Mutating a nanobody against Immunity protein 7

The target is Immunity protein 7 from Bacillota, or possibly one domain of it: MYEFHGWATIRETYGSTEENNIKEIVENIKKFIEKLNWNGGLIDLRAINGEYQLSISGMSNHKGKDAEDVLKLYSFVGNVAQGSYGILYVRDDEDTNGYENKFQVFVLAKGKISHEEDSFLSPCVPVVEE

The starting nanobody, numbered sequentially rather than by an antibody scheme, is: DVQLVESGGGLVQPGGSLRLSCAYSGSTDDIVNLDWYRQAPGKERELVAGIFVGDEFIADSTNYADSVKGRFTISRDSAKNTVYLQMNSLKPEDTAVYYCNARTIPGLDVDEYWGQGTQVTVSS

Structure prediction before any mutation:
């Protein structure tokens, strides 16, 4: 089972600077989403209360191309909208690198995604001392 | 793995120009970002300019630090596996070691690779 859950707030620059190109940026993000030819979950980008919000949720039987595609989308957002911030929780219960019972967390901030340890939801199944 | 080799640094007068090059090799199909960073003595390393690497459907997308907008241009020649930083109207505050950086995303692995850096010195 592979699942991912995330969001991002789209901002051209961080802080209170002008956002003169935000509509063009959002249009380019929408084009990126369309070109992914995504059929494995929900990807939604819309204006809410004057802010553009990206919402992502999906579930599949196995990790596939969608794992890379979602991270690439976050990287693209970071590149074209340097002020954007958000988070993505990912779980692959078939993971072979010690994350089969943990969420992997990816944080978007200051134009970059970074991998972080999950201190909130993991372990997904409680570990019993042997 | 990705390997990065910078070149083109040197000594230049204020108002001058330099063109930095970064040759990248290895697992180049996995590259998602190609960036230039710089680090002045006693300061933190900072992003100067970056490229999100496009494909046949999505063109490359670029970004710049506010301090270099209008003066620096990042570009890529995919046939040569090289990313460039054209630096115009150079100022003493541009003096730093400039580093090439690549990020890859094979699956859920976000990996980052650095070059050795090239010195740029702007002085009168």
């Amino acid at each position: 089972m592979y699942e991912f859950h995330g969001w991002a707030t789209i901002r051209e620059t961080y802080g209170s600077t002008e956002e003169n190109n935000i509509k063009e940026i959002v249009e380019n993000i929408k084009k990126f989403i369309e070109k992914l030819n995504w059929n494995g979950g929900l990807i939604d980008l819309r204006a809410i209360n004057g802010e553009y919000q990206l919402s992502i949720s999906g579930m599949s039987n196995h990790k596939g191309k969608d794992a890379e595609d979602v991270l690439k989308l976050y990287s693209f957002v970071g590149n074209v909208a340097q002020g954007s911030y958000g988070i993505l929780y990912v779980r692959d219960d078939e993971d072979t690198n010690g994350y089969e019972n943990k969420f992997q967390v990816f944080v978007l901030a200051k134009g970059k995604i970074s991998h972080e340890e999950d201190s909130f939801l993991s372990p997904c199944v409680p570990v019993v001392e042997e | 793995d990705v390997q990065l080799v910078e070149s083109g640094g040197g000594l230049v007068q204020p108002g001058g120009s330099l063109r930095l090059s970064c040759a990248y090799s290895g697992s180049t199909d996995d590259i998602v970002n190609l960036d230039w960073y710089r680090q002045a003595p006693g300061k933190e390393r900072e992003l100067v300019a970056g490229i999100f690497v496009g494909d046949e459907f999505i063109a490359d997308s670029t970004n710049y630090a506010d301090s270099v907008k209008g003066r620096f241009t990042i570009s890529r020649d995919s046939a040569k596996n090289t990313v460039y930083l054209q630096m115009n109207s150079l100022k003493p505050e541009d003096t730093a070691v400039y580093y090439c950086n690549a990020r890859t995303i094979p699956g859920l692995d976000v990996d980052e690779y650095w070059g050795q850096g090239t010195q740029v010195t702007v002085s009168s």

Every structure and outcome here is a model's prediction, and none comes from an experiment.

Is p.Arg103Lys predicted to be beneficial, detrimental or neutral? Arg103, in the binder's CDR3 loop, hydrogen bonds to the backbone of target Ile113 and lies near the similarly charged target Lys112. The prediction is detrimental, so the starting design remains the incumbent, the best so far. Lysine makes no lasting contact, which suggests that positive charge cannot substitute for arginine's reach and hydrogen-bonding geometry.

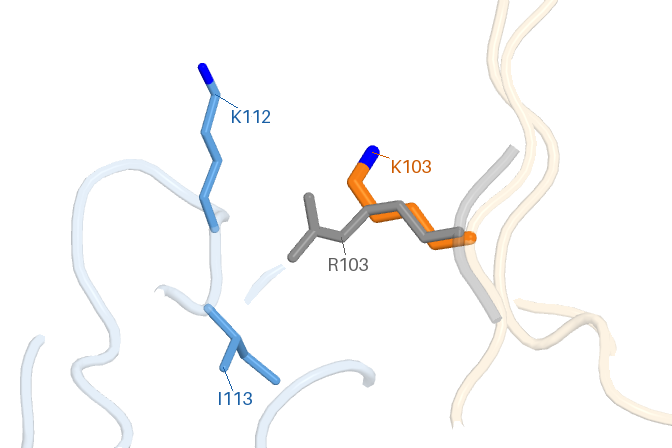
The p.Arg103Lys site, with the old side chain gray, the new one orange, and target Lys112 and Ile113 blue. Throughout, dashed lines are the polar contacts of just the one model drawn; the text goes by what most predictions agree on, which may be fewer bonds.

What is the verdict on p.Val110Leu, where the CDR3 valine rests against target Phe106 and Ile113? It is computed to be beneficial, and this mutant becomes the incumbent. Leucine keeps those partners and reaches target Ser114, although binder Leu108 loses touch with Phe106. The longer side chain probably covers these target strands better.

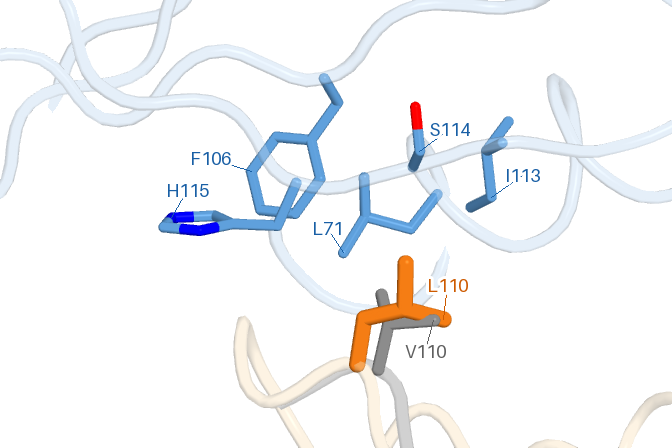
The p.Val110Leu site with target Leu71, Phe106, Ile113, Ser114 and His115.

In the new incumbent, binder Arg103 leans on target Lys112 as well as bonding to the Ile113 backbone. What does p.Arg103Gly do to affinity? It reduces the predicted affinity. Glycine holds no steady contact, so any relief from charge repulsion seems to be outweighed by the loss of the side chain.

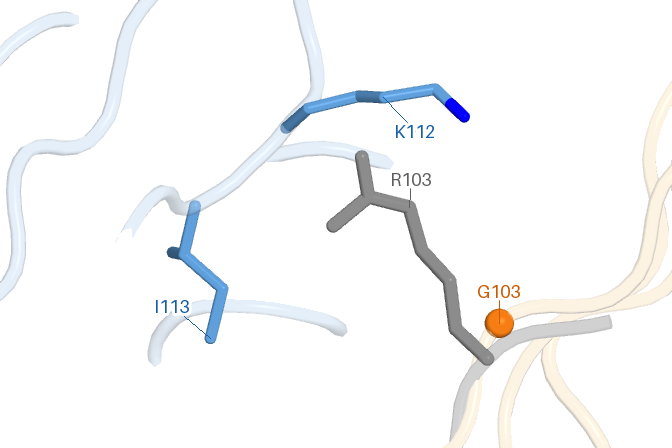
The p.Arg103Gly site beside target Lys112 and Ile113.

Does p.Arg103Tyr/p.Gly107Val bind more tightly than the incumbent? It replaces the same arginine along with a CDR3 glycine that grazes target Ala67, Glu68 and Leu71. No, it is predicted to bind far less tightly. Tyrosine meets target Lys112 without the Ile113 bond, while valine contacts target Lys63 and bonds to it through the backbone. Binder Asn63 gains a hydrogen bond to target Gln82, and binder Leu108 reaches target Tyr2. The missing arginine or a reshaped loop could be responsible, but their effects cannot be separated.

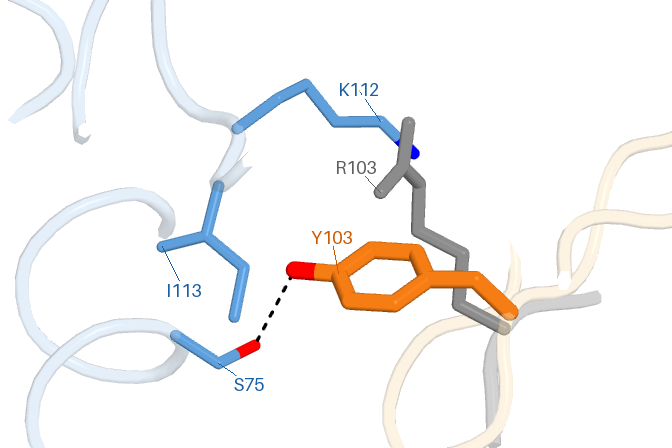
The p.Arg103Tyr site with target Ser75, Lys112 and Ile113.

In CDR3, Ile105 touches target Leu71, and Leu110 covers target Phe106, Ile113 and Ser114. Is p.Ile105Leu/p.Leu110Arg helpful, harmful or neutral? The model finds it harmful. The binder shifts, with Leu105 against target Glu68, Leu71 and Lys72 and Arg110 lacking a stable partner. Binder Pro106 moves onto target Phe106 and Ile113, and hydrogen bonds to target Ser75 and Ile113 disappear. A charge probably suits that hydrophobic patch poorly, though neither mutation is tested alone.

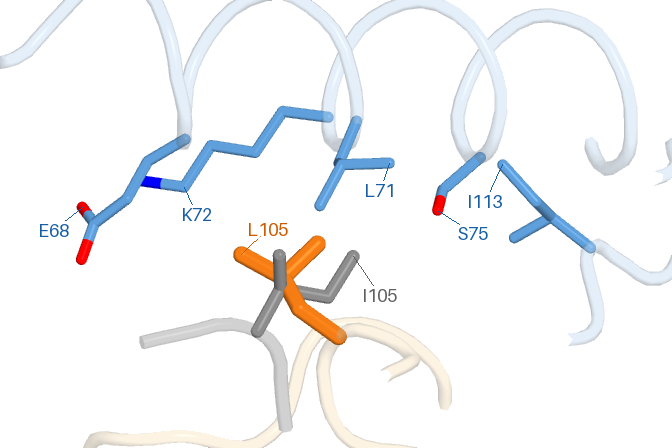
The p.Ile105Leu site with target Glu68, Leu71, Lys72, Ser75 and Ile113.

How should we judge p.Arg103Asn, which puts a short polar residue where arginine meets target Lys112 and Ile113? It is predicted to be detrimental. The new asparagine and binder Asn101 hydrogen bond to target Lys112, and binder Asn63 to target Gln82. However, the Ile113 bond goes, as does the one from binder Asn33 to target Ser75. The new bonds apparently fail to compensate.

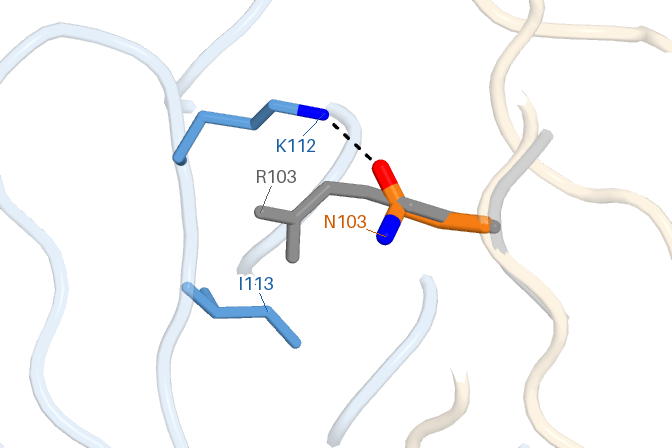
The p.Arg103Asn site beside target Lys112 and Ile113.

Leu108 in CDR3 nestles against target Lys63, Ala67 and Val90, while binder Leu110 extends to target Ser114. What happens to affinity with p.Leu108Val/p.Leu110Val? The computed affinity falls. Val108 touches target Tyr2, Lys63, Ala67 and Leu71 but misses Val90, and Val110 gives up Ser114. Undoing the earlier gain at position 110 probably contributes, leaving the effect of Val108 uncertain.

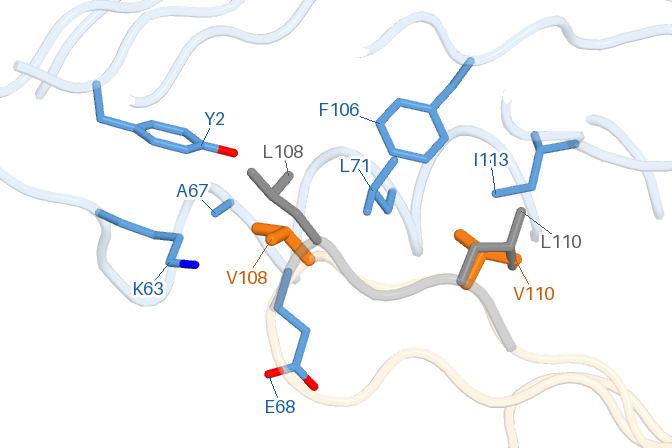
The p.Leu108Val/p.Leu110Val sites with target Tyr2, Lys63, Ala67, Glu68, Leu71, Phe106 and Ile113.

Would p.Val32Ser, replacing a CDR1 valine that lies against target Lys72, tighten binding? No, the model expects looser binding. Serine only brushes target Ser75, and binder Arg103 loses its backbone bond, even as binder Ile105 and Leu108 pick up target Lys72 and Phe106, respectively. Valine may be the better match for the hydrocarbon stem of that lysine.

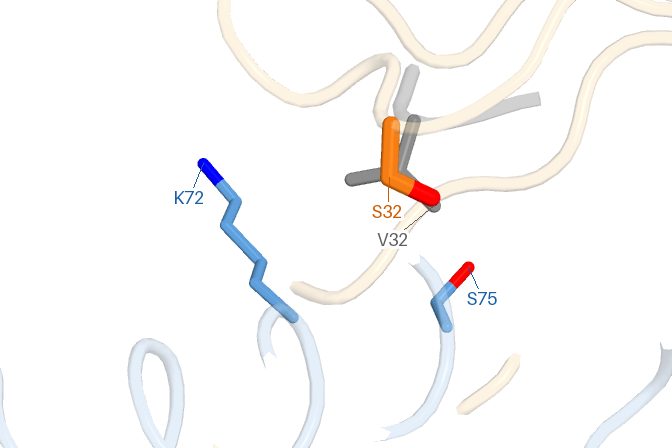
The p.Val32Ser site with target Lys72 and Ser75.

Which description fits p.Gly107Ser/p.Leu108Ile: beneficial, detrimental or neutral? The glycine skims the target helix around Glu68, and the leucine contacts target Lys63, Ala67 and Val90. Detrimental is the prediction. Ile108 relocates to target Tyr99, Gln104 and His115, Ser107 grazes target Phe106 and His115, and binder Leu110 leaves target Ile113. Losing glycine's flexibility or changing leucine's branching may push the loop into a poorer position.

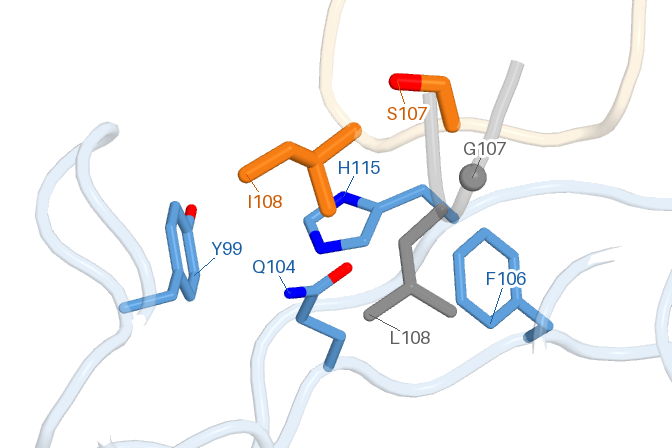
The p.Gly107Ser/p.Leu108Ile sites, with the old binder overlaid on the new pose, near target Tyr99, Gln104, Phe106 and His115.

Gly50 in CDR2 lightly touches target Asn79, and binder Leu110 still spans target Phe106, Ile113 and Ser114. What is the verdict on p.Gly50Ser/p.Leu110Phe? It is modelled as detrimental. Ser50 hydrogen bonds to Asn79 and binder Asn63 to target Gln82, but Phe110 loses Ser114. A rigid ring may fit less well than leucine, although the serine could also be at fault.

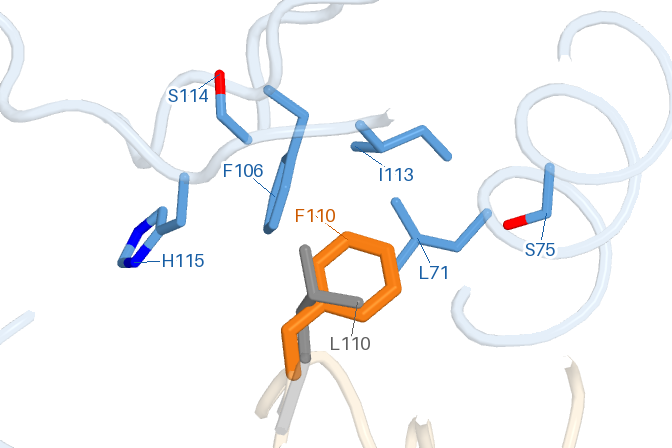
The p.Leu110Phe site with target Leu71, Ser75, Phe106, Ile113, Ser114 and His115.

How does affinity respond to p.Val32Leu/p.Gly107Leu, enlarging both the valine on target Lys72 and the glycine beside target Glu68? It is predicted to drop. Leu32 keeps Lys72 and adds target Ser75, Leu107 scarcely reaches target Lys63, and binder Leu108 loses target Val90. Bulk at position 107 plausibly unseats its neighbour, though Leu32 may share the blame.

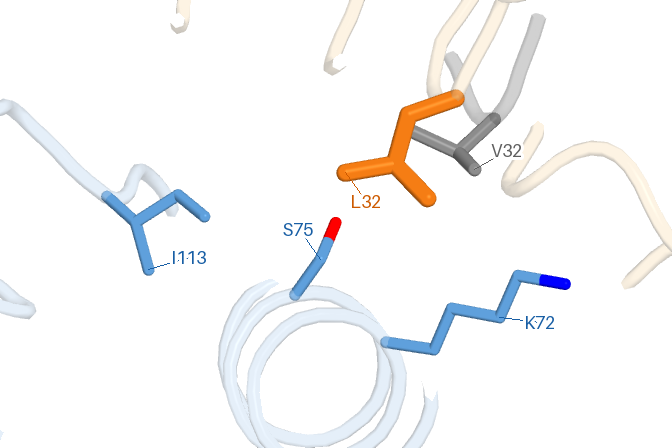
The p.Val32Leu site with target Lys72, Ser75 and Ile113.

Phe52 in CDR2 sits among target Phe32, Ser75, Phe76 and Asn79. Does the p.Phe52Leu mutant hold on more tightly than the incumbent? No, its predicted binding is far weaker. The model cannot place this binder reliably, so there are no new contacts to interpret. The aromatic ring likely anchors the binder against the target's phenylalanines in a way leucine cannot.

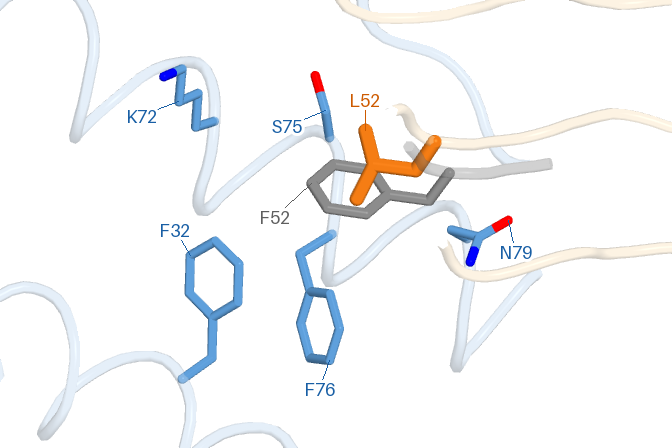
The p.Phe52Leu site with target Phe32, Lys72, Ser75, Phe76 and Asn79.

Is p.Asn33Ile/p.Val53Ile a gain, a loss or neither? Asn33 in CDR1 hydrogen bonds to target Ser75, while Val53 in CDR2 has no regular partner on the target. It is a predicted loss. Ile33 merely skims Ser75, Ile53 stays uninvolved, and binder Arg103 loses its backbone bond. Isoleucine's side chain cannot hydrogen bond, which makes position 33 the likelier cause.

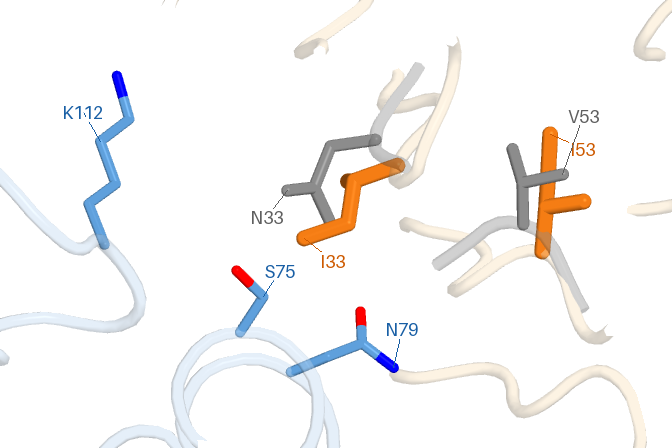
The p.Asn33Ile/p.Val53Ile sites with target Ser75, Asn79 and Lys112.

And the verdict on p.Leu34Val, at a CDR1 position with no persistent target contact? It is computed to be roughly neutral, and the incumbent stays. Valine also keeps off the target, which probably explains the indifference, although binder Arg103 stops resting on target Lys112.

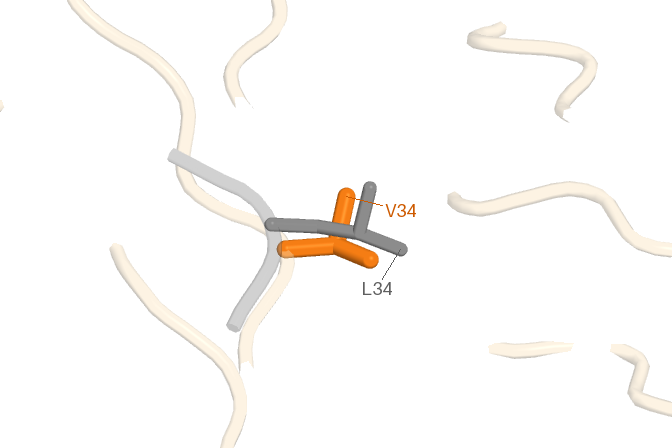
The p.Leu34Val site, with no target residue close enough to draw.

Asp55 in CDR2 has no stable contact, and Pro106 in CDR3 just brushes target Glu68. What does p.Asp55Glu/p.Pro106Arg do to affinity? It raises the predicted affinity, and this mutant becomes the incumbent. Glu55 forms a salt bridge with target Lys72, while Arg106 only grazes Glu68. Binder Ile105 gains target Lys72 and binder Leu108 regains target Phe106, though binder Arg103 loses its backbone bond. Glutamate's extra reach is an appealing explanation, but neither mutation can be credited separately.

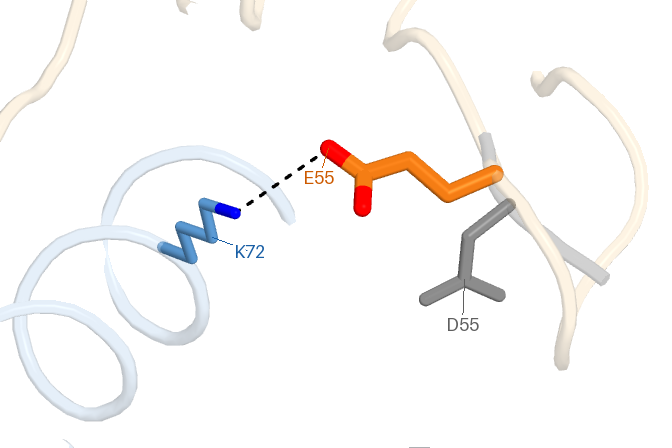
The p.Asp55Glu site beside target Lys72.

The best design overall carries p.Asp55Glu/p.Pro106Arg/p.Val110Leu, has a confidently modelled interface, and is predicted to be far better than the start: DVQLVESGGGLVQPGGSLRLSCAYSGSTDDIVNLDWYRQAPGKERELVAGIFVGEEFIADSTNYADSVKGRFTISRDSAKNTVYLQMNSLKPEDTAVYYCNARTIRGLDLDEYWGQGTQVTVSS

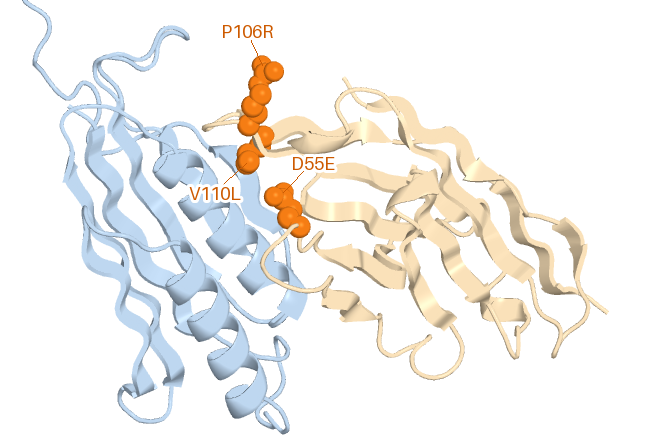
The final complex, with the target pale blue, the binder pale orange, and side chains that differ from the start as orange spheres.

Against this target, the predictions favor hydrophobic contact from both CDR2 and CDR3. In CDR2, that means an aromatic Phe52, accompanied by Phe57 and Ile58, on the helical surface around target Phe32 and Phe76. In CDR3, it means Ile105 on target Leu71, Leu108 reaching target Val90, and leucine at 110 across target Phe106, Ile113 and Ser114. A flexible Gly107 appears to help seat that loop.

Around these patches, the favored binder meets target Lys72 with Val32 and Glu55, the latter tested only alongside Arg106. It offers Asn33 to target Ser75, and Arg103 and Glu112 to target Lys112. Arginine outperforms every replacement tried at 103, even though the best design does without its backbone bond. The predictions argue against leucine at 52 and serine at 32 and, less certainly because the mutations come in pairs, against enlarging Gly107, putting a beta-branched residue at 108, or placing a charge or a ring at 110.